# Substitutions in a minibinder against a Bacillales excinuclease

Target, the excinuclease or possibly one domain of it: MNTRYKITRLNEQEEPMLTLEDLQQFFSTQSDFTYEDAFVSRNQEGVEMRIKGDFFMWHVDQVKVPFRFFDGELYVAISHPVIEEKMKEIAAALDAVYVEG

Starting 71-residue binder: QSLKENYKEYIKSVILQRVKSSFKKGEEVSFTFYPNGGKGKPTTEIFKAKKSKKQFKKLMRKVYSFQKYIQ

Predicted complex (target, then binder):
């Protein structure tokens, strides 16, 4: 089972402060990310599953790892040290912290 | 092991986490069939996974069936 983490920037009241606009602006400078307004997965039977949301897809190793923005926080599931290292890099670049959740 | 080698299981877990969260928040999940390698007319089923145990059970059956053949 993957461990889910969230990247968040907290104010003095510990309220999450990331906005979609800030993330769109930040990720526009990151050539290894693309923005998608839904997570899309297709199986071998030609079935496509679509989950609406704000996804910043990290392109790595010919796969896409979803970072999802929701309600002031950026979520990512960790199954591999490469994803963990990327999460830490993104959190630092956003001047944010990360926590399991 | 490389990220690519474990990607199928990773995505299955991400999908399950997302679907369960969608149930709690009433968000939409859709399933679209693309017959004949994408040449045929697609069909779409849409689920809102909020507050209905019947819809949640139907949704979970669709998710597990979908995941059986994930690439």
């Amino acid at each position: 089972m993957n461990t889910r983490y969230k990247i968040t920037r907290l104010n003095e009241q510990e309220e999450p402060m990331l906005t979609l606009e800030d993330l769109q602006q930040f990720f526009s400078t990151q050539s290894d990310f693309t923005y998608e307004d839904a997570f899309v997965s297709r199986n071998q039977e030609g079935v496509e599953m679509r989950i609406k949301g704000d996804f910043f897809m990290w392109h790595v190793d010919q796969v896409k790892v979803p970072f999802r923005f929701f309600d002031g926080e950026l979520y990512v599931a960790i199954s591999h040290p490469v994803i963990e290292e990327k999460m830490k890099e993104i959190a630092a670049a956003l001047d944010a912290v990360y926590v399991e959740g | 092991q490389s990220l690519k080698e474990n990607y199928k299981e990773y995505i299955k877990s991400v999908i399950l986490q997302r679907v369960k969260s969608s149930f709690k928040k009433g968000e939409e999940v859709s399933f679209t069939f693309y017959p004949n390698g994408g040449k045929g007319k697609p069909t779409t089923e849409i689920f809102k996974a909020k507050k209905s145990k019947k819809q949640f059970k139907k949704l979970m059956r669709k998710v597990y069936s979908f995941q059986k053949y994930i690439q």

The site lay mostly on the target's β-strands. The binder's first helix ran from target V63, H80 and I83 past F39 toward R68. Its first strand paired with target G46, E48 and R50, and its second helix rested near target N43. All structures and binding effects here were predicted by computation, and none was measured.

## 1. Y10F

Once Y10F was introduced, the binder was predicted to bind more loosely. Binder Y10 had nestled among target N2, V65, A77, S79 and I83, hydrogen-bonding to the A77 backbone. Phenylalanine met target P66 instead and the pose shifted, suggesting that the hydroxyl had positioned the helix. Y10 stayed.

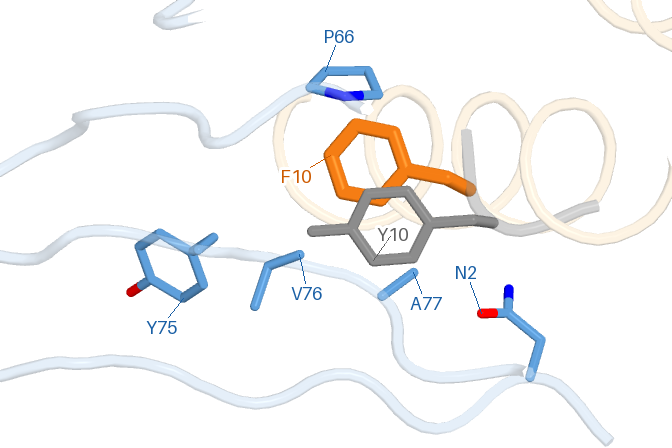
Y10F near target N2, P66 and A77, with the old binder overlaid on the new pose, the old side chain gray, the new one orange and target residues blue. Here and below, any dashes link polar atoms that lie close in one sampled model; the discussion ignores those that don't recur across predictions.

## 2. L3T

L3T was worth a look because it impaired predicted binding. Leucine had touched target V63, H80 and I83, whereas threonine, probably too short and polar for this patch, made no lasting contact. Binder Q1 and K4 also lost hydrogen bonds. L3 stayed.

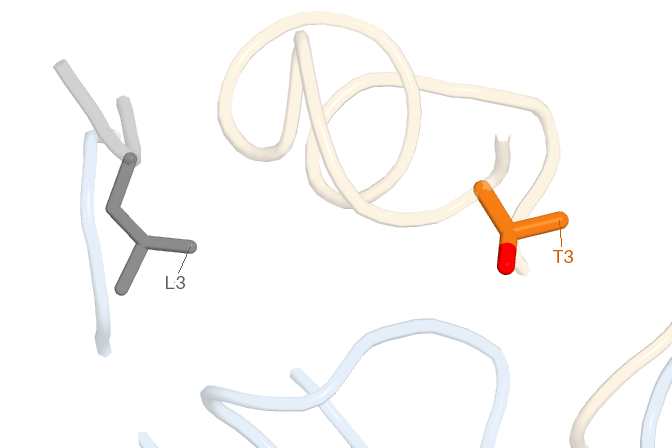
L3T, with the old binder overlaid on the new pose.

## 3. K25V

With K25V in place, the modelled target was engaged about as well as by the working design. The binder's loop lost its contact with target F70, which apparently contributed little. The substitution was not kept.

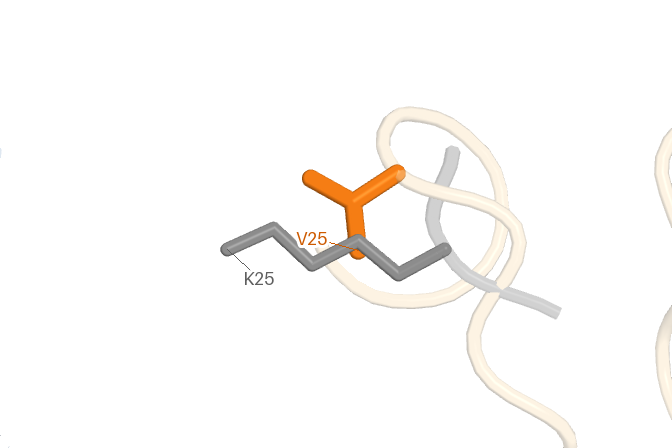
K25V, with the old binder overlaid on the new pose.

## 4. N6M

With N6M in place, predicted binding rose. Asparagine had made no lasting contact from the first helix, while methionine reached target S79 and H80. Its longer, nonpolar side chain plausibly extended the buried surface beside binder L3. This mutant became the working design.

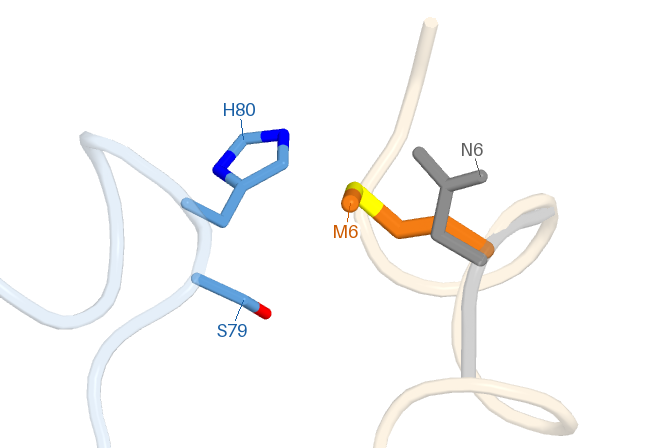
N6M beside target S79 and H80.

## 5. R18I

Once R18I was made, the binder was expected to bind much as before. Isoleucine removed a positive charge near target R68, kept contact with R68 and F55, and added target I51. Losses elsewhere, including backbone hydrogen bonds from binder L3 and Y10, may have offset this. The working design was unchanged.

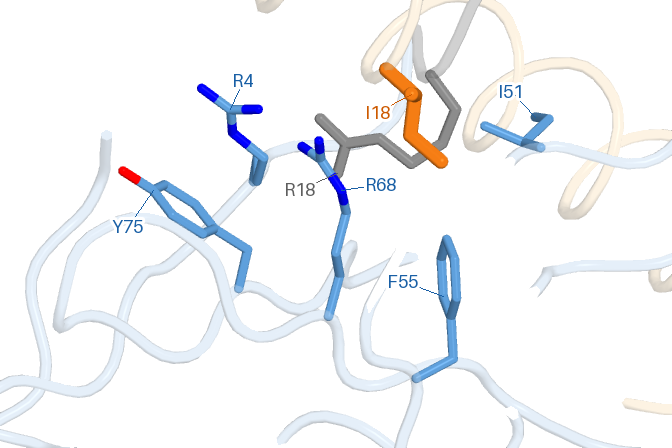
R18I near target I51, F55 and R68.

## 6. R18I and F33Y

Pairing R18I with F33Y deserved a look because it improved computed binding. Binder I18 sat against target F39, I51 and F55, its backbone hydrogen-bonded to R68, while binder I11 and V14 gained contact with target P66.

Since R18I alone had been neutral, the gain pointed to F33Y, at least alongside I18. Local contacts did not explain it, as either ring only grazed target E45, G46 and V47. Both substitutions were carried forward.

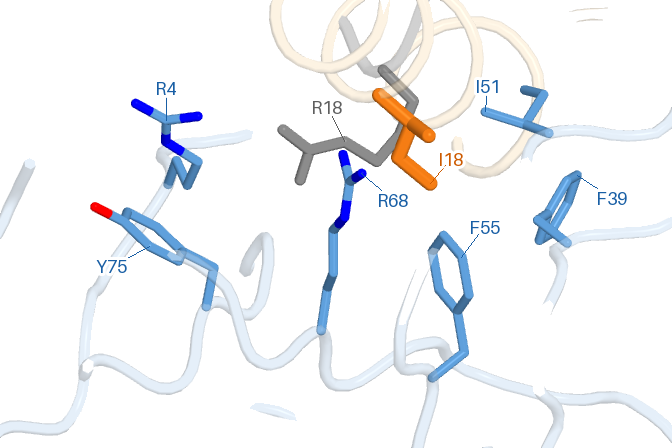
R18I in the double mutant, near target F39, I51, F55 and R68.

## 7. Y69N

With Y69N, the target was predicted to be held about as well as by the working design. This second-helix position traded ring contacts with target N43 and E45 for a hydrogen bond to E45, retaining its backbone bond to target Q44. The trade seemed even, and Y69 stayed.

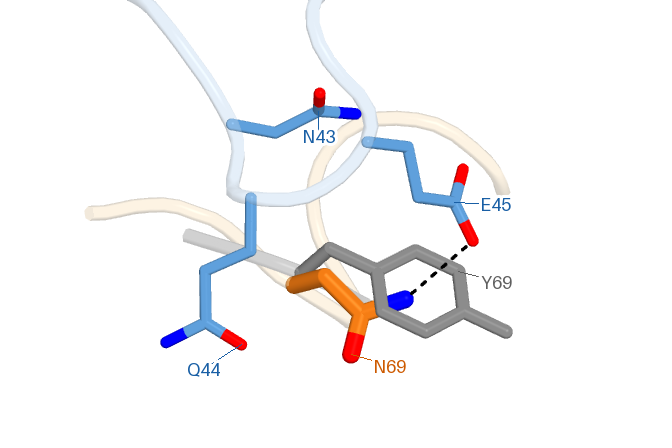
Y69N beside target N43, Q44 and E45.

## 8. S21K

With S21K in place, computed binding stayed level. Serine had only brushed target R68 and F70. Lysine lay against F70 and hydrogen-bonded to target Y75, but its charge approached target R4, perhaps cancelling the benefit. It was not kept.

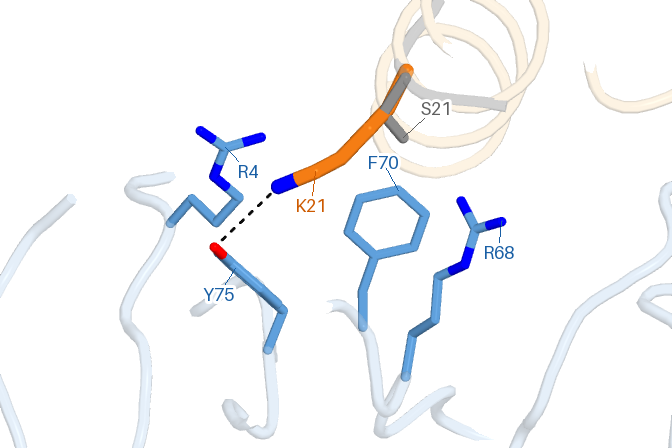
S21K among target R4, R68, F70 and Y75.

## 9. I15F and S30K

Once I15F and S30K were introduced, the binder was predicted to bind far more loosely. Binder F15 kept isoleucine's contacts with target F39 and M49 and added I51, while binder K30 preserved the backbone pairing with target R50. The contacts therefore left the drop unexplained. Crowding by the ring or repulsion between lysine and R50 was possible, but neither substitution was tested alone. Both were dropped.

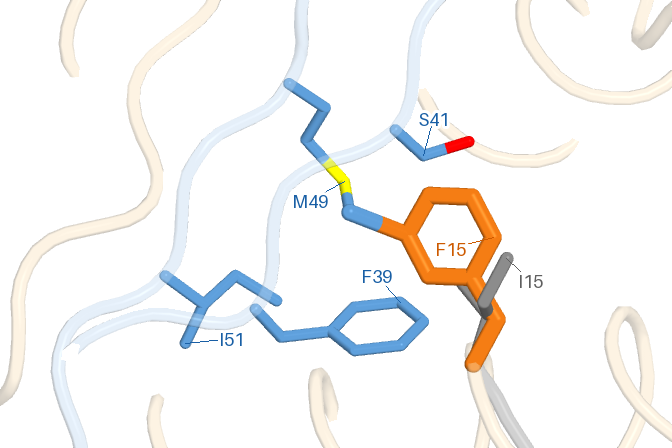
I15F near target F39, M49 and I51.

## 10. V14W

V14W was of interest because it hardly moved predicted binding. Valine had touched only target P66. Tryptophan added target R4, Y75, V76 and A77, plus a hydrogen bond to the P66 backbone. There was apparently room for bulk here but no reward for it, and V14 stayed.

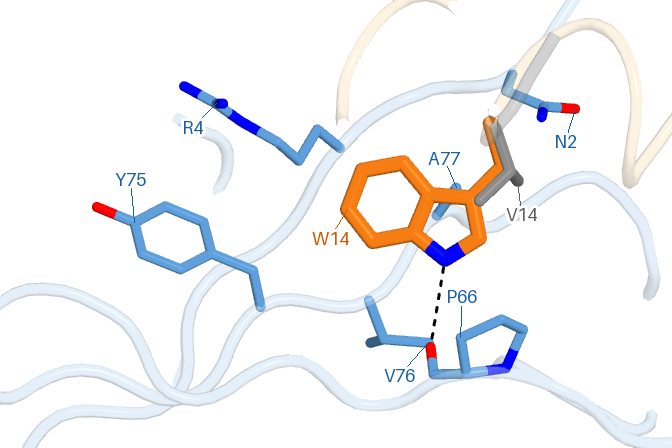
V14W among target R4, P66, Y75, V76 and A77.

## 11. E27F

With E27F in place, the modelled target was engaged better than by the working design. On the binder's first strand, glutamate had only skimmed target K52 and R68, and phenylalanine found no stable partner. The effect may have been indirect, since binder I18 gained contact with target R68, and binder V29 with target M49. E27F was carried forward.

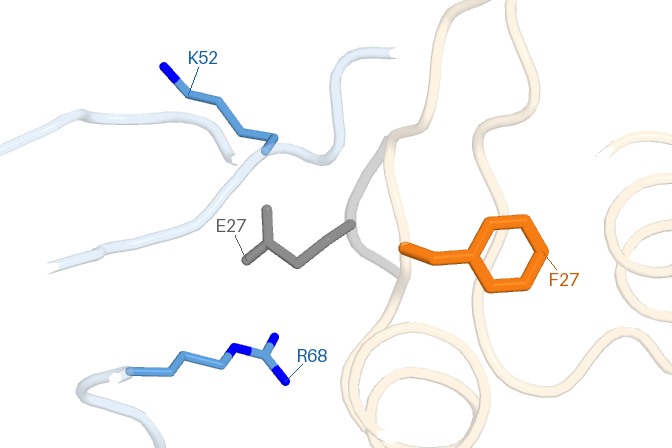
E27F near target K52 and R68.

## 12. Y33T

With Y33T in place, predicted binding fell. Binder Y33 by now rested against target V47, while threonine scarcely reached G46 and V47. The smaller, polar side chain probably covered that surface less well. Y33 stayed.

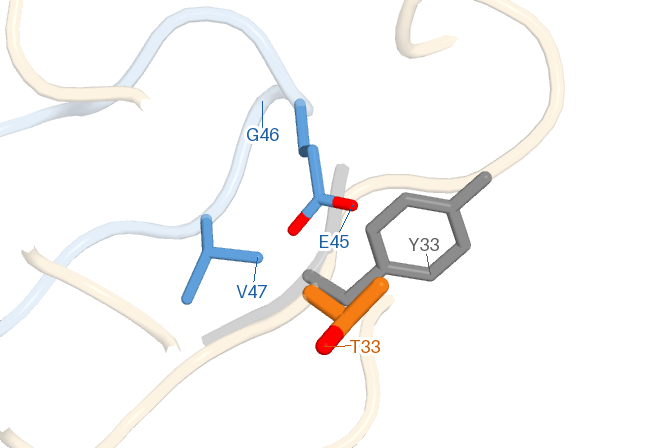
Y33T beside target E45, G46 and V47.

## 13. Y7F

Once Y7F was made, the binder was expected to bind as before. The ring still lay against target V63 and K64 but lost its hydrogen bond to the K64 backbone. Unlike the hydroxyl of binder Y10, this one seemed dispensable. The working design kept Y7.

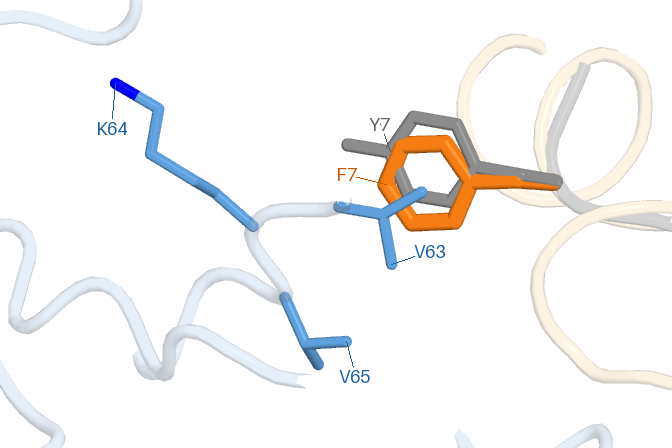
Y7F beside target V63, K64 and V65.

## 14. F66W

F66W merited a look because it left computed binding about the same. From the second helix, both rings contacted target S41, R42, N43, V47 and M49. Tryptophan's extra hydrogen bond to the V47 backbone brought no evident benefit, and F66 stayed.

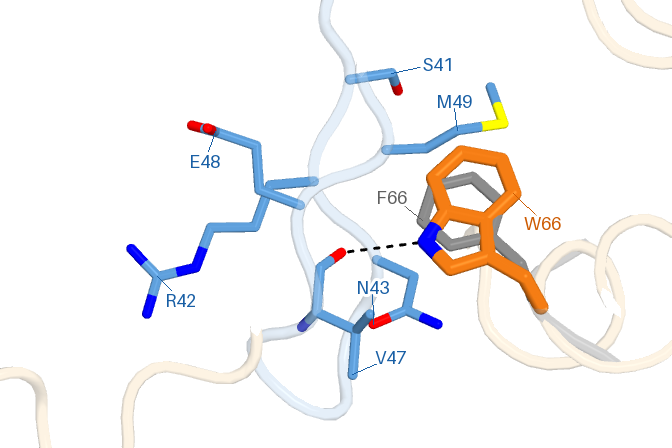
F66W among target S41, R42, N43, V47 and M49.

## 15. L3R and V14K

With L3R and V14K, the target was predicted to be engaged far worse than by the working design. Arginine gave up leucine's hold on target V63, H80 and I83 for a salt bridge with D61, and binder position 14 switched from target P66 to A77. Charges probably suited these largely nonpolar spots poorly, though each substitution's share was unknown. Neither was kept.

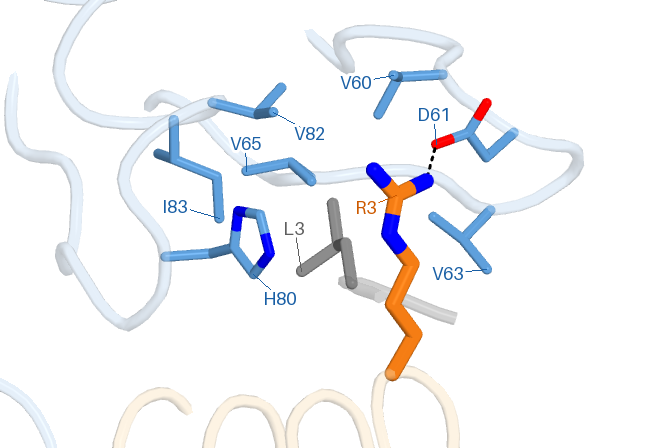
L3R near target D61, V63, H80 and I83.

## 16. Y7R and Y33I

With Y7R and Y33I in place, predicted binding stayed level. Arginine retained contact with target V63 but lost K64. Isoleucine, like threonine earlier, only grazed target G46 and V47. Its greater hydrophobicity may have helped, or Y7R may have compensated. Neither was kept.

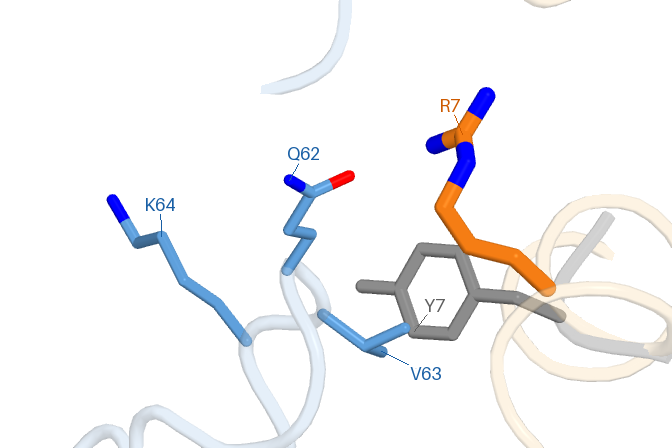
Y7R beside target Q62, V63 and K64.

## 17. Q1L and E28A

Once Q1L and E28A were introduced, the modelled binder bound more loosely. Binder L1 preserved the backbone hydrogen bond to target H80. Binder E28 had leaned on target K52 and paired with its backbone, and alanine lost both interactions. A loosened strand end was a plausible cause, but Q1L could not be excluded. Both were dropped.

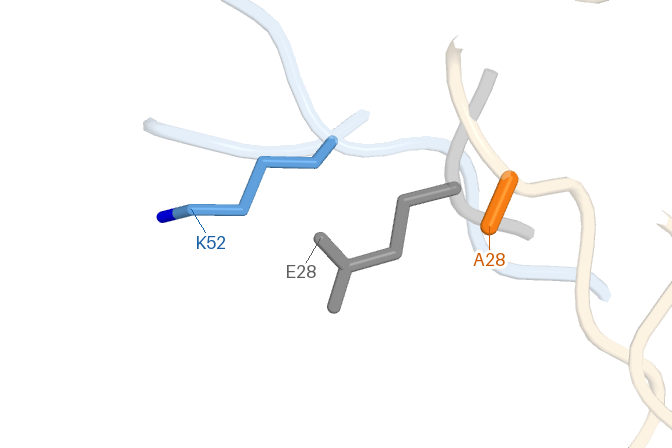
E28A beside target K52.

## What the predictions favored

The best design carried N6M, R18I, E27F and F33Y, and was predicted to bind far better than the start, with a confidently modelled interface.

Its sequence: QSLKEMYKEYIKSVILQIVKSSFKKGFEVSFTYYPNGGKGKPTTEIFKAKKSKKQFKKLMRKVYSFQKYIQ

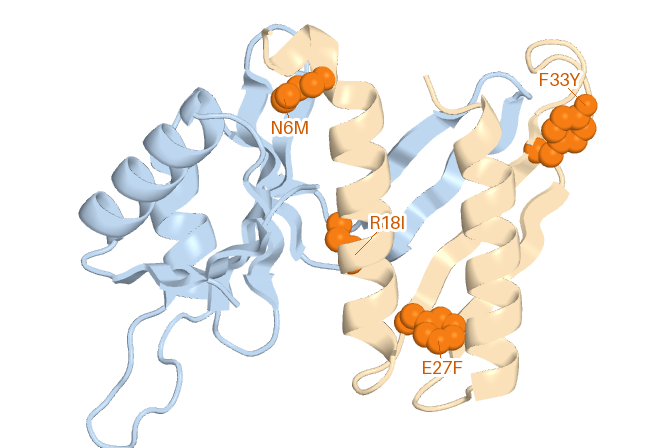
The final complex, with the target pale blue, the binder pale orange and the substituted side chains as orange spheres.

Along the binder's first helix, the predictions favored nonpolar L3 and M6 around target H80, and Y10 with its hydroxyl on the target A77 backbone. Aliphatic residues at binder positions 11, 15 and 18 covered target F39, M49, I51 and F55. They also favored a binder strand paired from E28 to Y34 with target K52 to G46, with phenylalanine at 27 and tyrosine at 33, the latter in combination with I18. Either phenylalanine or tryptophan served at binder position 66, while positions 7, 21, 25 and 69 tolerated the changes tried.

The predictions argued against removing the binder's Y10 hydroxyl, against threonine at 3 or 33, and against Q1L with E28A. The combinations most worth avoiding were I15F with S30K and L3R with V14K.